# Mutating a nanobody against a PTS EIIA type-4 protein

The target was a PTS EIIA type-4 domain-containing protein from Sporomusaceae.

Target sequence, possibly one domain of the protein: MIAVVIGSHGHFSQEILKSCEMVCGGRENVAAVTFDAGESADALVDKYRAVLKRLDLKDGVIFITDLFAGSPYNAACRLSLEMENAGIVAGLNMPMLLEILSSPALTLEDAKQVAQRVGKEGIRAFEPISTDDSDKEEL

Starting nanobody, numbered sequentially rather than by an antibody scheme: QVQLQESGGGLVQPGGSLRLSCAASGSVGRIINMGWYRQAPGKQREPVAISLNDGGTAYAEPVKGRFTISRDNAQNKVYLQMNSLKPEDTAVYYCWLQRLRSEPPSWGQGTQVTVSS

In silico complex, binder last:
Amino acid sequence: MIAVVIGSHGHFSQEILKSCEMVCGGRENVAAVTFDAGESADALVDKYRAVLKRLDLKDGVIFITDLFAGSPYNAACRLSLEMENAGIVAGLNMPMLLEILSSPALTLEDAKQVAQRVGKEGIRAFEPISTDDSDKEEL
Amino acid sequence: QVQLQESGGGLVQPGGSLRLSCAASGSVGRIINMGWYRQAPGKQREPVAISLNDGGTAYAEPVKGRFTISRDNAQNKVYLQMNSLKPEDTAVYYCWLQRLRSEPPSWGQGTQVTVSS
């Protein structure tokens, strides 16, 4: 079972984890990390290190962060160079996190691909009459 | 399109130094991260060093204290100063960058570094 670390500006990581647990139940080997106002980039790296010590890392770790090129993402990038088996995906949303949490058998490489795919596919507009969706190959 | 051009590779004795350079040209756009990967014969490509958009740097454990990454944002260049080179550092070194609005990351063609007595 891969470890999952959710990093965000403010408490978004904690709250989205709670929301996902309402839908799919609790999952082992998961931690949420906040980046609070006034914290440094180094302090955030230390917060990641602290949660990593409490996780089982033998199958690797995926970092899922809110914003590409934001501080939670950059801190994860720094740590990933110290680790042999770490992946990072930015653009956290609930479809992405639900899929990862409900699929504990995913390898790290599959989890990186699935997160990106499901995260994008989970963003859908209401279409009163389906003209361009899954029934057509022109999208 | 963006093109990456590496230079500065070559043959060096153990304990020696090399400085790699990489220049990005073309439709460069907003560069977020730049860095270096390497691939030794028969091995997977592995990260070496990264220069982040916030000015932060990080290094793979085997090169910490020996390699220094730097970048020149005005010229869209990234450098890798490699000191105290070891035979284990022998690889093709690839320049790499991520842009804000581009997938996948862009890669250079690579430059050979050979550390041999």

Every structure and binding outcome here was computed, and none was measured.

1. With I32M and D54L in place, the binder was predicted to fall far behind the starting design. I32, in CDR1, had rested against the target's loop residues F68 and A69, while D54, in CDR2, had grazed the target's N74. The mutant could not be placed reliably on the target, so its contacts were unknown. Methionine may have been too long beside the loop, or leucine too greasy beside a polar amide, but the pair could not be separated. The starting design remained the current lead.

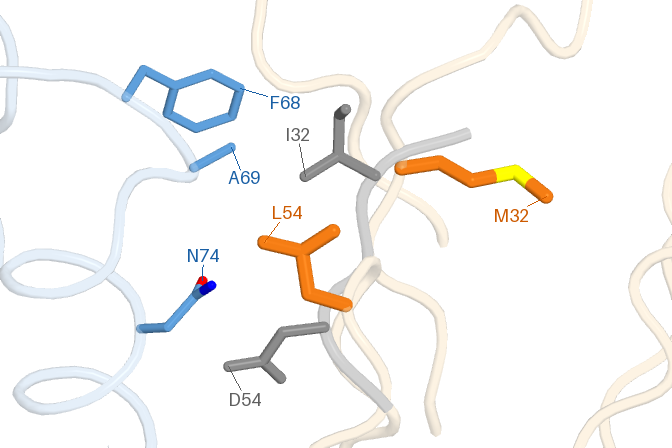
I32M and D54L laid onto the earlier design's pose near the target's F68, A69 and N74, with old side chains gray, new ones orange and target residues blue. Each close-up shows one of several predicted models, with close polar atoms joined by dashes; a bond that most other predictions lack is treated as absent in the text.

2. According to the structural model, L52W and A58V sharply decreased binding. In CDR2, L52 had lain against the target's helical residues N74, C77 and R78, and A58 had also leaned on R78. No trustworthy pose emerged for the mutant. Both mutations added bulk over the same stretch of helix, so crowding was a plausible cause, though either could have been responsible. Neither was kept.

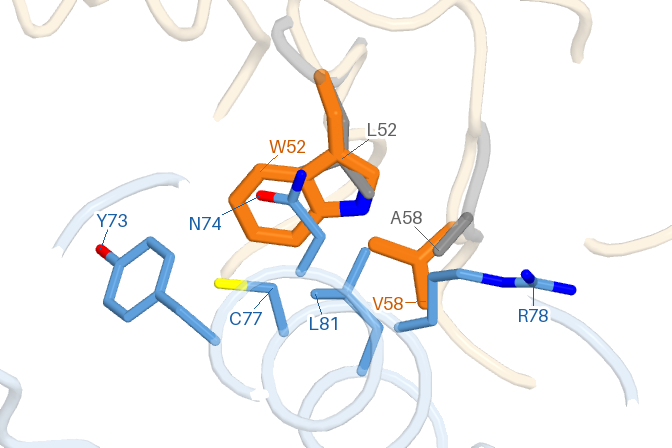
L52W and A58V laid onto the earlier design's pose beside the target's N74, C77, R78 and L81.

3. For the N33Q and P104R mutant, the predicted result was a gain in binding over the current lead. In CDR1, the longer glutamine kept asparagine's light contact with the target's Y73 and N74 and also reached C77. Position 104, in CDR3, had no consistent contact with the target before or after. Elsewhere, the binder's I50 settled against C77, while its Q98 lost a hydrogen bond to Y73. A closer fit around C77 may have helped, but neither mutation was tested alone. Both were carried forward.

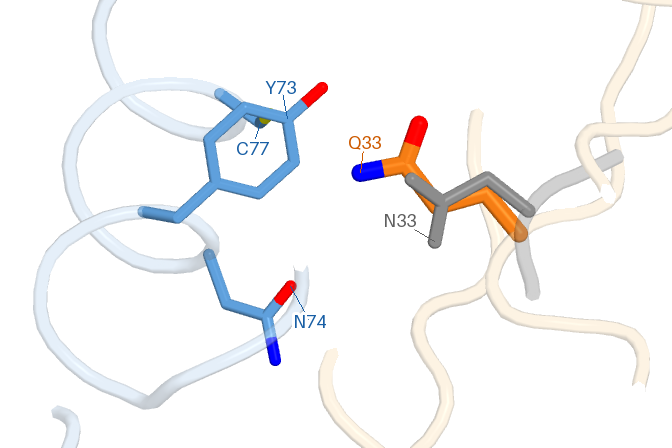
N33Q beside the target's Y73, N74 and C77.

4. Carrying N53V and D54N, the binder appeared in the model to bind far less well than the current lead. N53, in CDR2, had formed hydrogen bonds to the target's A69 backbone and to N74, and D54 had sat against N74. The model found no convincing placement for the mutant. Valine's side chain cannot form hydrogen bonds, which offered one explanation, although removing the charge at 54 could also have mattered. Both mutations were dropped.

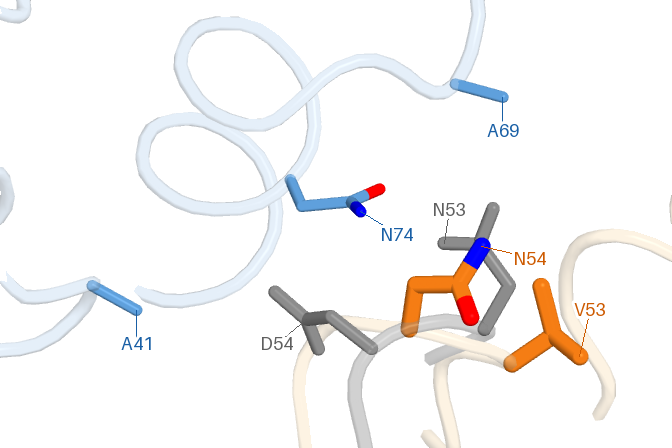
N53V and D54N with the target's A41, A69 and N74.

5. In the model, R99K and L100F left binding about the same. Both positions lay in CDR3 near the target's F68. Lysine preserved arginine's positive charge and its glancing contact, while phenylalanine pressed against F68 more fully than leucine had. Aromatic rings often pack well together, but here the fuller contact came with no clear benefit. The current lead stayed as it was.

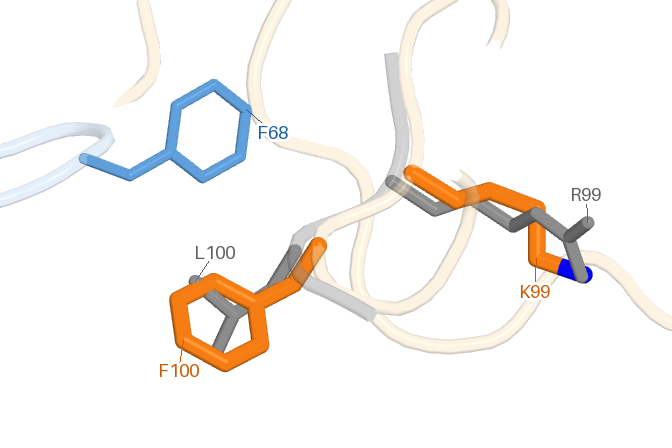
R99K and L100F beside the target's F68.

6. The I32V mutant came out ahead of the current lead in predicted binding. Isoleucine had contacted the target's F68 and A69, whereas valine, one carbon smaller, rested on A69 alone. Since this was a single mutation, the gain belonged to it, even though a contact was lost. A compact hydrophobic side chain may have fitted more comfortably against the loop, which would also agree with the failure of the mutant containing I32M. V32 joined the current lead.

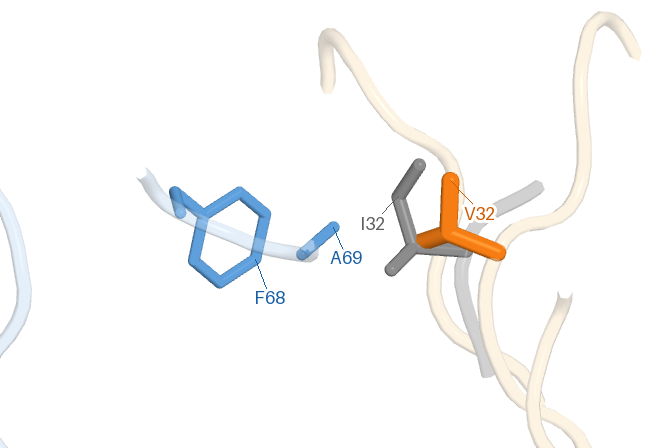
I32V next to the target's F68 and A69.

7. With I50S and A58K, the binder was expected to underperform the current lead by a wide margin. I50, in CDR2, had covered the target's C77 and L81, and A58 had rested on R78. The mutant's position on the target was too uncertain to read contacts from. Serine removed a hydrophobic side chain from a hydrophobic patch, and lysine put a long, positive one beside an arginine. Either could have done the damage, and neither was retained.

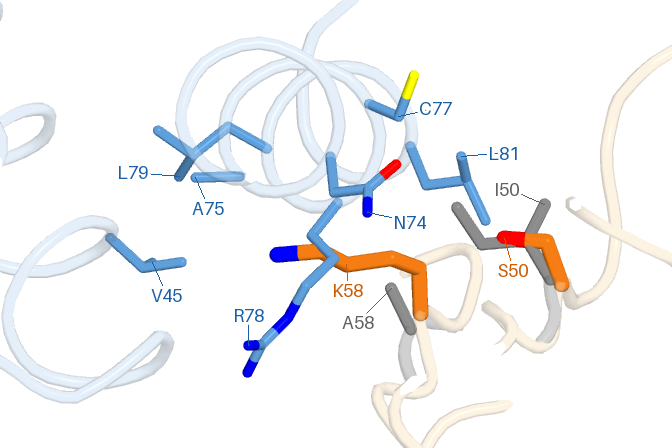
I50S and A58K laid onto the earlier design's pose along the target's N74, C77, R78 and L81.

8. The model indicated that I50L and N53D made little difference to binding. Leucine covered the target's C77 and L81 as isoleucine had, suggesting that this patch accepted either shape of hydrophobic side chain. Aspartate at 53 only brushed the target's N74, where asparagine had made a hydrogen bond. A small polar residue thus seemed tolerable there without that bond, unless the leucine was masking a cost. The current lead was unchanged.

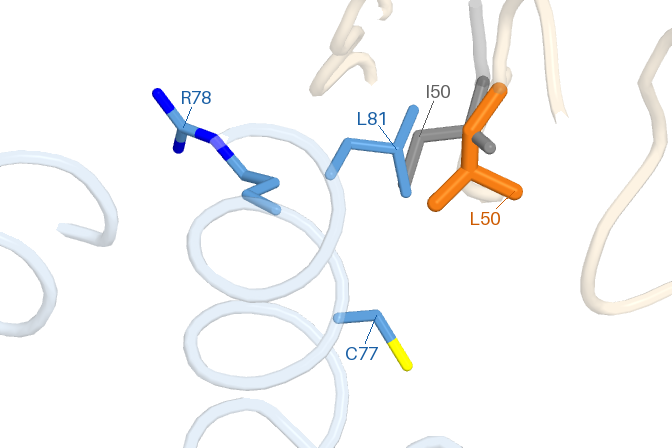
I50L against the target's C77, R78 and L81.

9. For T57L, the computed result was rough parity with the current lead. Threonine and leucine at this CDR2 position each only skimmed the target's R78, although the binder's D54 gained closer contact with N74. The side chain at 57 probably lay too far toward the edge of the interface for extra hydrophobic surface to help. T57 stayed.

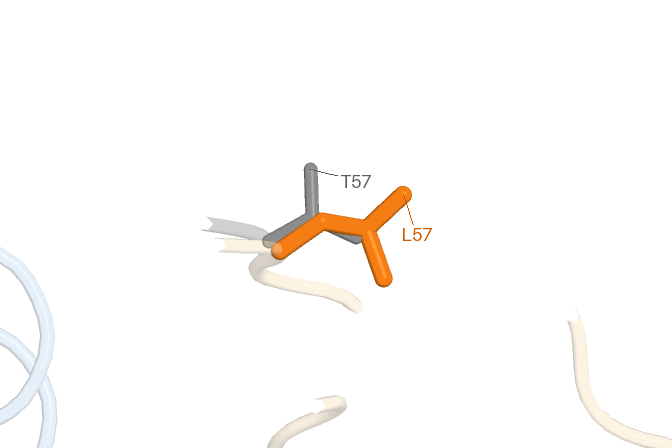
T57L, with no target residue close enough to be drawn.

10. With Q98R in place, the binder was predicted to underperform the current lead. Glutamine and arginine at this CDR3 position both lay against the target's F68. The mutant even gained contacts elsewhere: the binder's D54 sat against N74 and hydrogen-bonded to it, and the backbone of T57 bonded to the target's R78. These contacts did not explain the loss. One possibility was the cost of partly burying a charge in the interface. Q98 was retained.

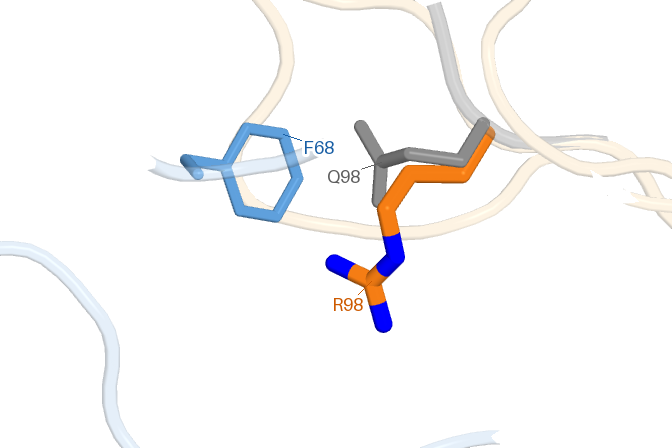
Q98R beside the target's F68.

11. According to the model, D54M and Y59T decreased binding. D54 had lightly touched the target's A41 and N74, but methionine made no lasting contact. At 59, also in CDR2, threonine grazed the target's L81 much as tyrosine had. The backbone of the binder's G55 gained a hydrogen bond to R78, while N53 lost its bond to N74. Weaker polar contact around N74 may have caused the decline, though Y59T could not be excluded. Both mutations were discarded.

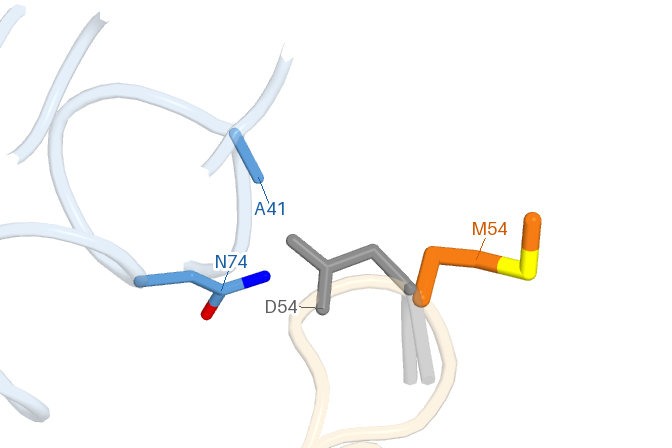
D54M near the target's A41 and N74.

12. For the L52Y and A58G mutant, the prediction was a large gain in binding over the current lead. L52 had been contacting the target's N74 and R78, and tyrosine extended that coverage to C77. Glycine gave up alanine's close contact with R78, just skimming it and L81. The binder's D54 now sat against N74 and formed hydrogen bonds to it and to the target's S71, while I50 lost contact with C77. A flat ring can lie along a helix and against an arginine side chain, and removing the methyl group at 58 may have made room for it. The earlier pair, L52W and A58V, had instead enlarged both positions. Y52 and G58 were carried forward together.

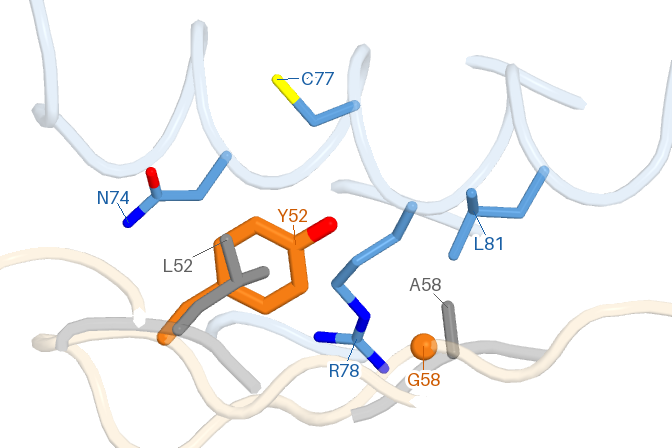
L52Y and A58G over the target's N74, C77, R78 and L81.

13. With R99Q, the binder appeared to match the current lead in predicted binding. Arginine had no persistent contact with the target in this design, and glutamine only brushed F68. Together with the earlier mutant containing R99K, this suggested that position 99 contributed little and did not need its positive charge. R99 was left in place.

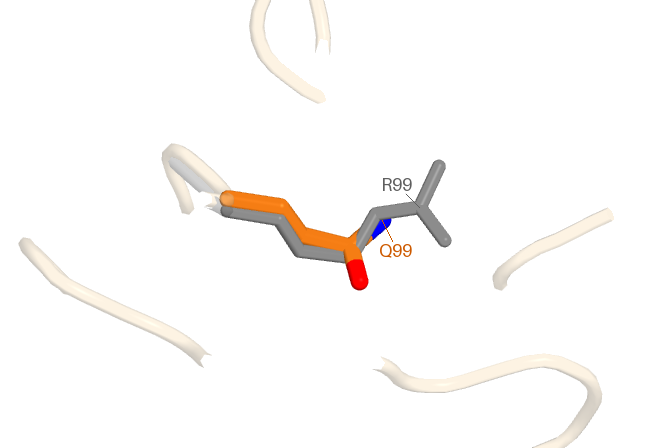
R99Q, with no target residue near enough to be shown.

14. The structural model indicated that Y52L decreased binding. This mutation restored the original leucine while keeping G58, so it isolated the tyrosine's contribution. Leucine still met the target's N74 and R78 but no longer reached C77, and the binder's D54 lost its hydrogen bond to S71. Tyrosine therefore seemed to help both by covering more of the helix and by supporting the neighboring polar contacts. What glycine contributed on its own remained unresolved. Y52 stayed.

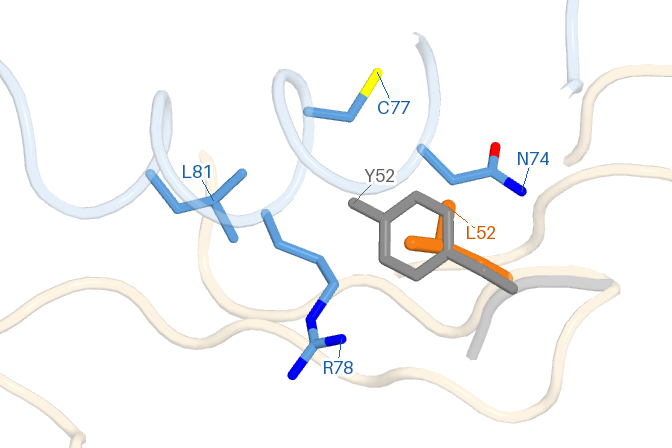
Y52L beside the target's N74, C77, R78 and L81.

15. For N53I and L100I, the modelled result was a loss of binding relative to the current lead. N53 had formed hydrogen bonds to the target's A69 backbone and N74, and isoleucine merely grazed those residues. At 100, isoleucine lay against the target's F68 as leucine had. The lost polar contacts made position 53 the likelier cause, echoing the mutant containing N53V, though the paired mutation left some doubt. Neither was kept.

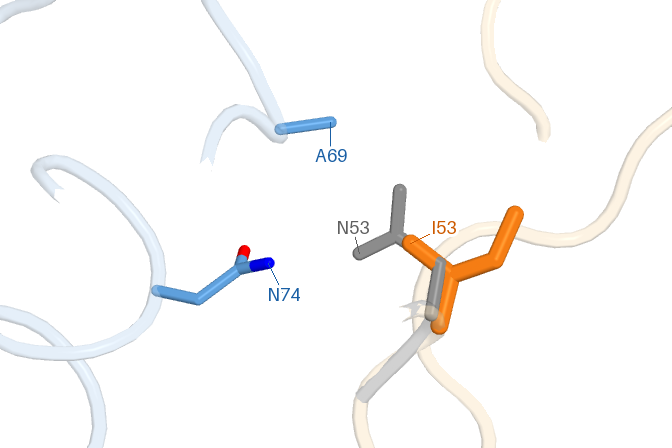
N53I near the target's A69 and N74.

16. With N53W in place, the binder was expected to bind less well than the current lead. Tryptophan lost asparagine's hydrogen bonds to the target's A69 backbone and N74, leaving only a faint contact with A69. This single mutation showed that position 53 mattered in its own right. Valine, isoleucine and tryptophan had all appeared in losing mutants, while aspartate had appeared in a neutral one, so the site seemed to prefer a small polar side chain. N53 was retained.

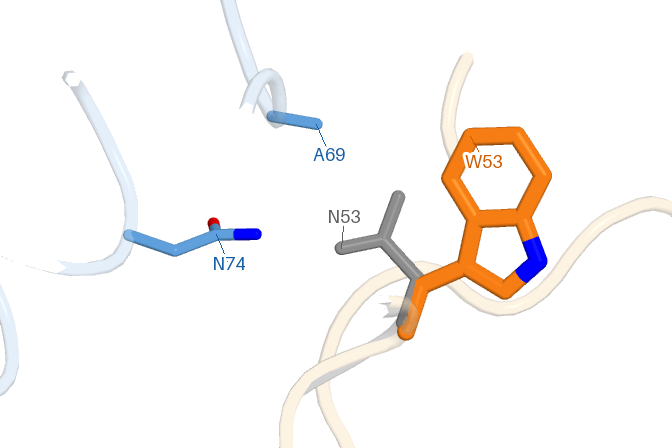
N53W near the target's A69 and N74.

The best design overall was mutant 12, carrying I32V, N33Q, L52Y, A58G and P104R. It was predicted to bind far better than the starting design, and its interface was modelled with confidence.

Final sequence: QVQLQESGGGLVQPGGSLRLSCAASGSVGRIVQMGWYRQAPGKQREPVAISYNDGGTGYAEPVKGRFTISRDNAQNKVYLQMNSLKPEDTAVYYCWLQRLRSERPSWGQGTQVTVSS

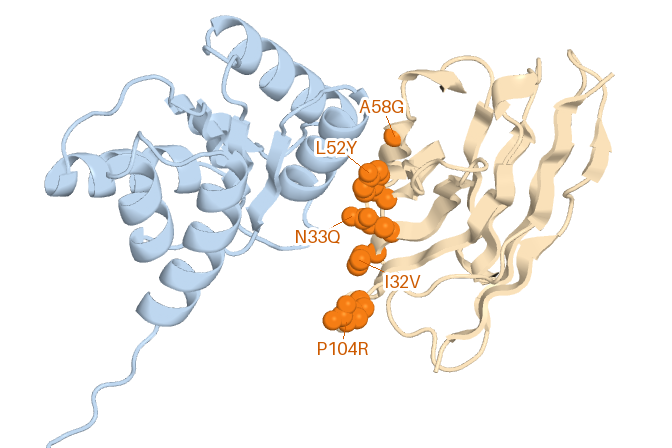
The whole final complex, with the target pale blue, the binder pale orange and the side chains that differ from the start as orange spheres.

What the predictions favored against this target centered on CDR2 and the helical surface from S71 to E82. The binder did best with tyrosine at 52, spanning the target's N74, C77 and R78, paired with glycine at 58. Small polar residues suited the positions beside it, with N53 bonding to the target's A69 backbone and N74, and D54 to S71 and N74. Position 50 took a hydrophobic isoleucine or leucine against the target's L81. The binder's T57 backbone bonded to R78, and its framework added P47 against L81 and a salt bridge from K64 to E82. K64 also lay near the target's like-charged R49, but neither framework position was tested.

At the target's loop, the predictions favored a compact valine at binder position 32 against A69, with a neutral Q98 and a hydrophobic residue at 100 against F68. Q33 and R104 helped as a pair, while the side chains tried at 57 and 99 made little difference. The clearest things to avoid were tryptophan at 53, arginine at 98 and a return to leucine at 52. On the less certain evidence of paired mutations, the predictions also disfavored other hydrophobic residues at 53, replacing D54, serine at 50, methionine at 32, tryptophan at 52, and valine or lysine at 58.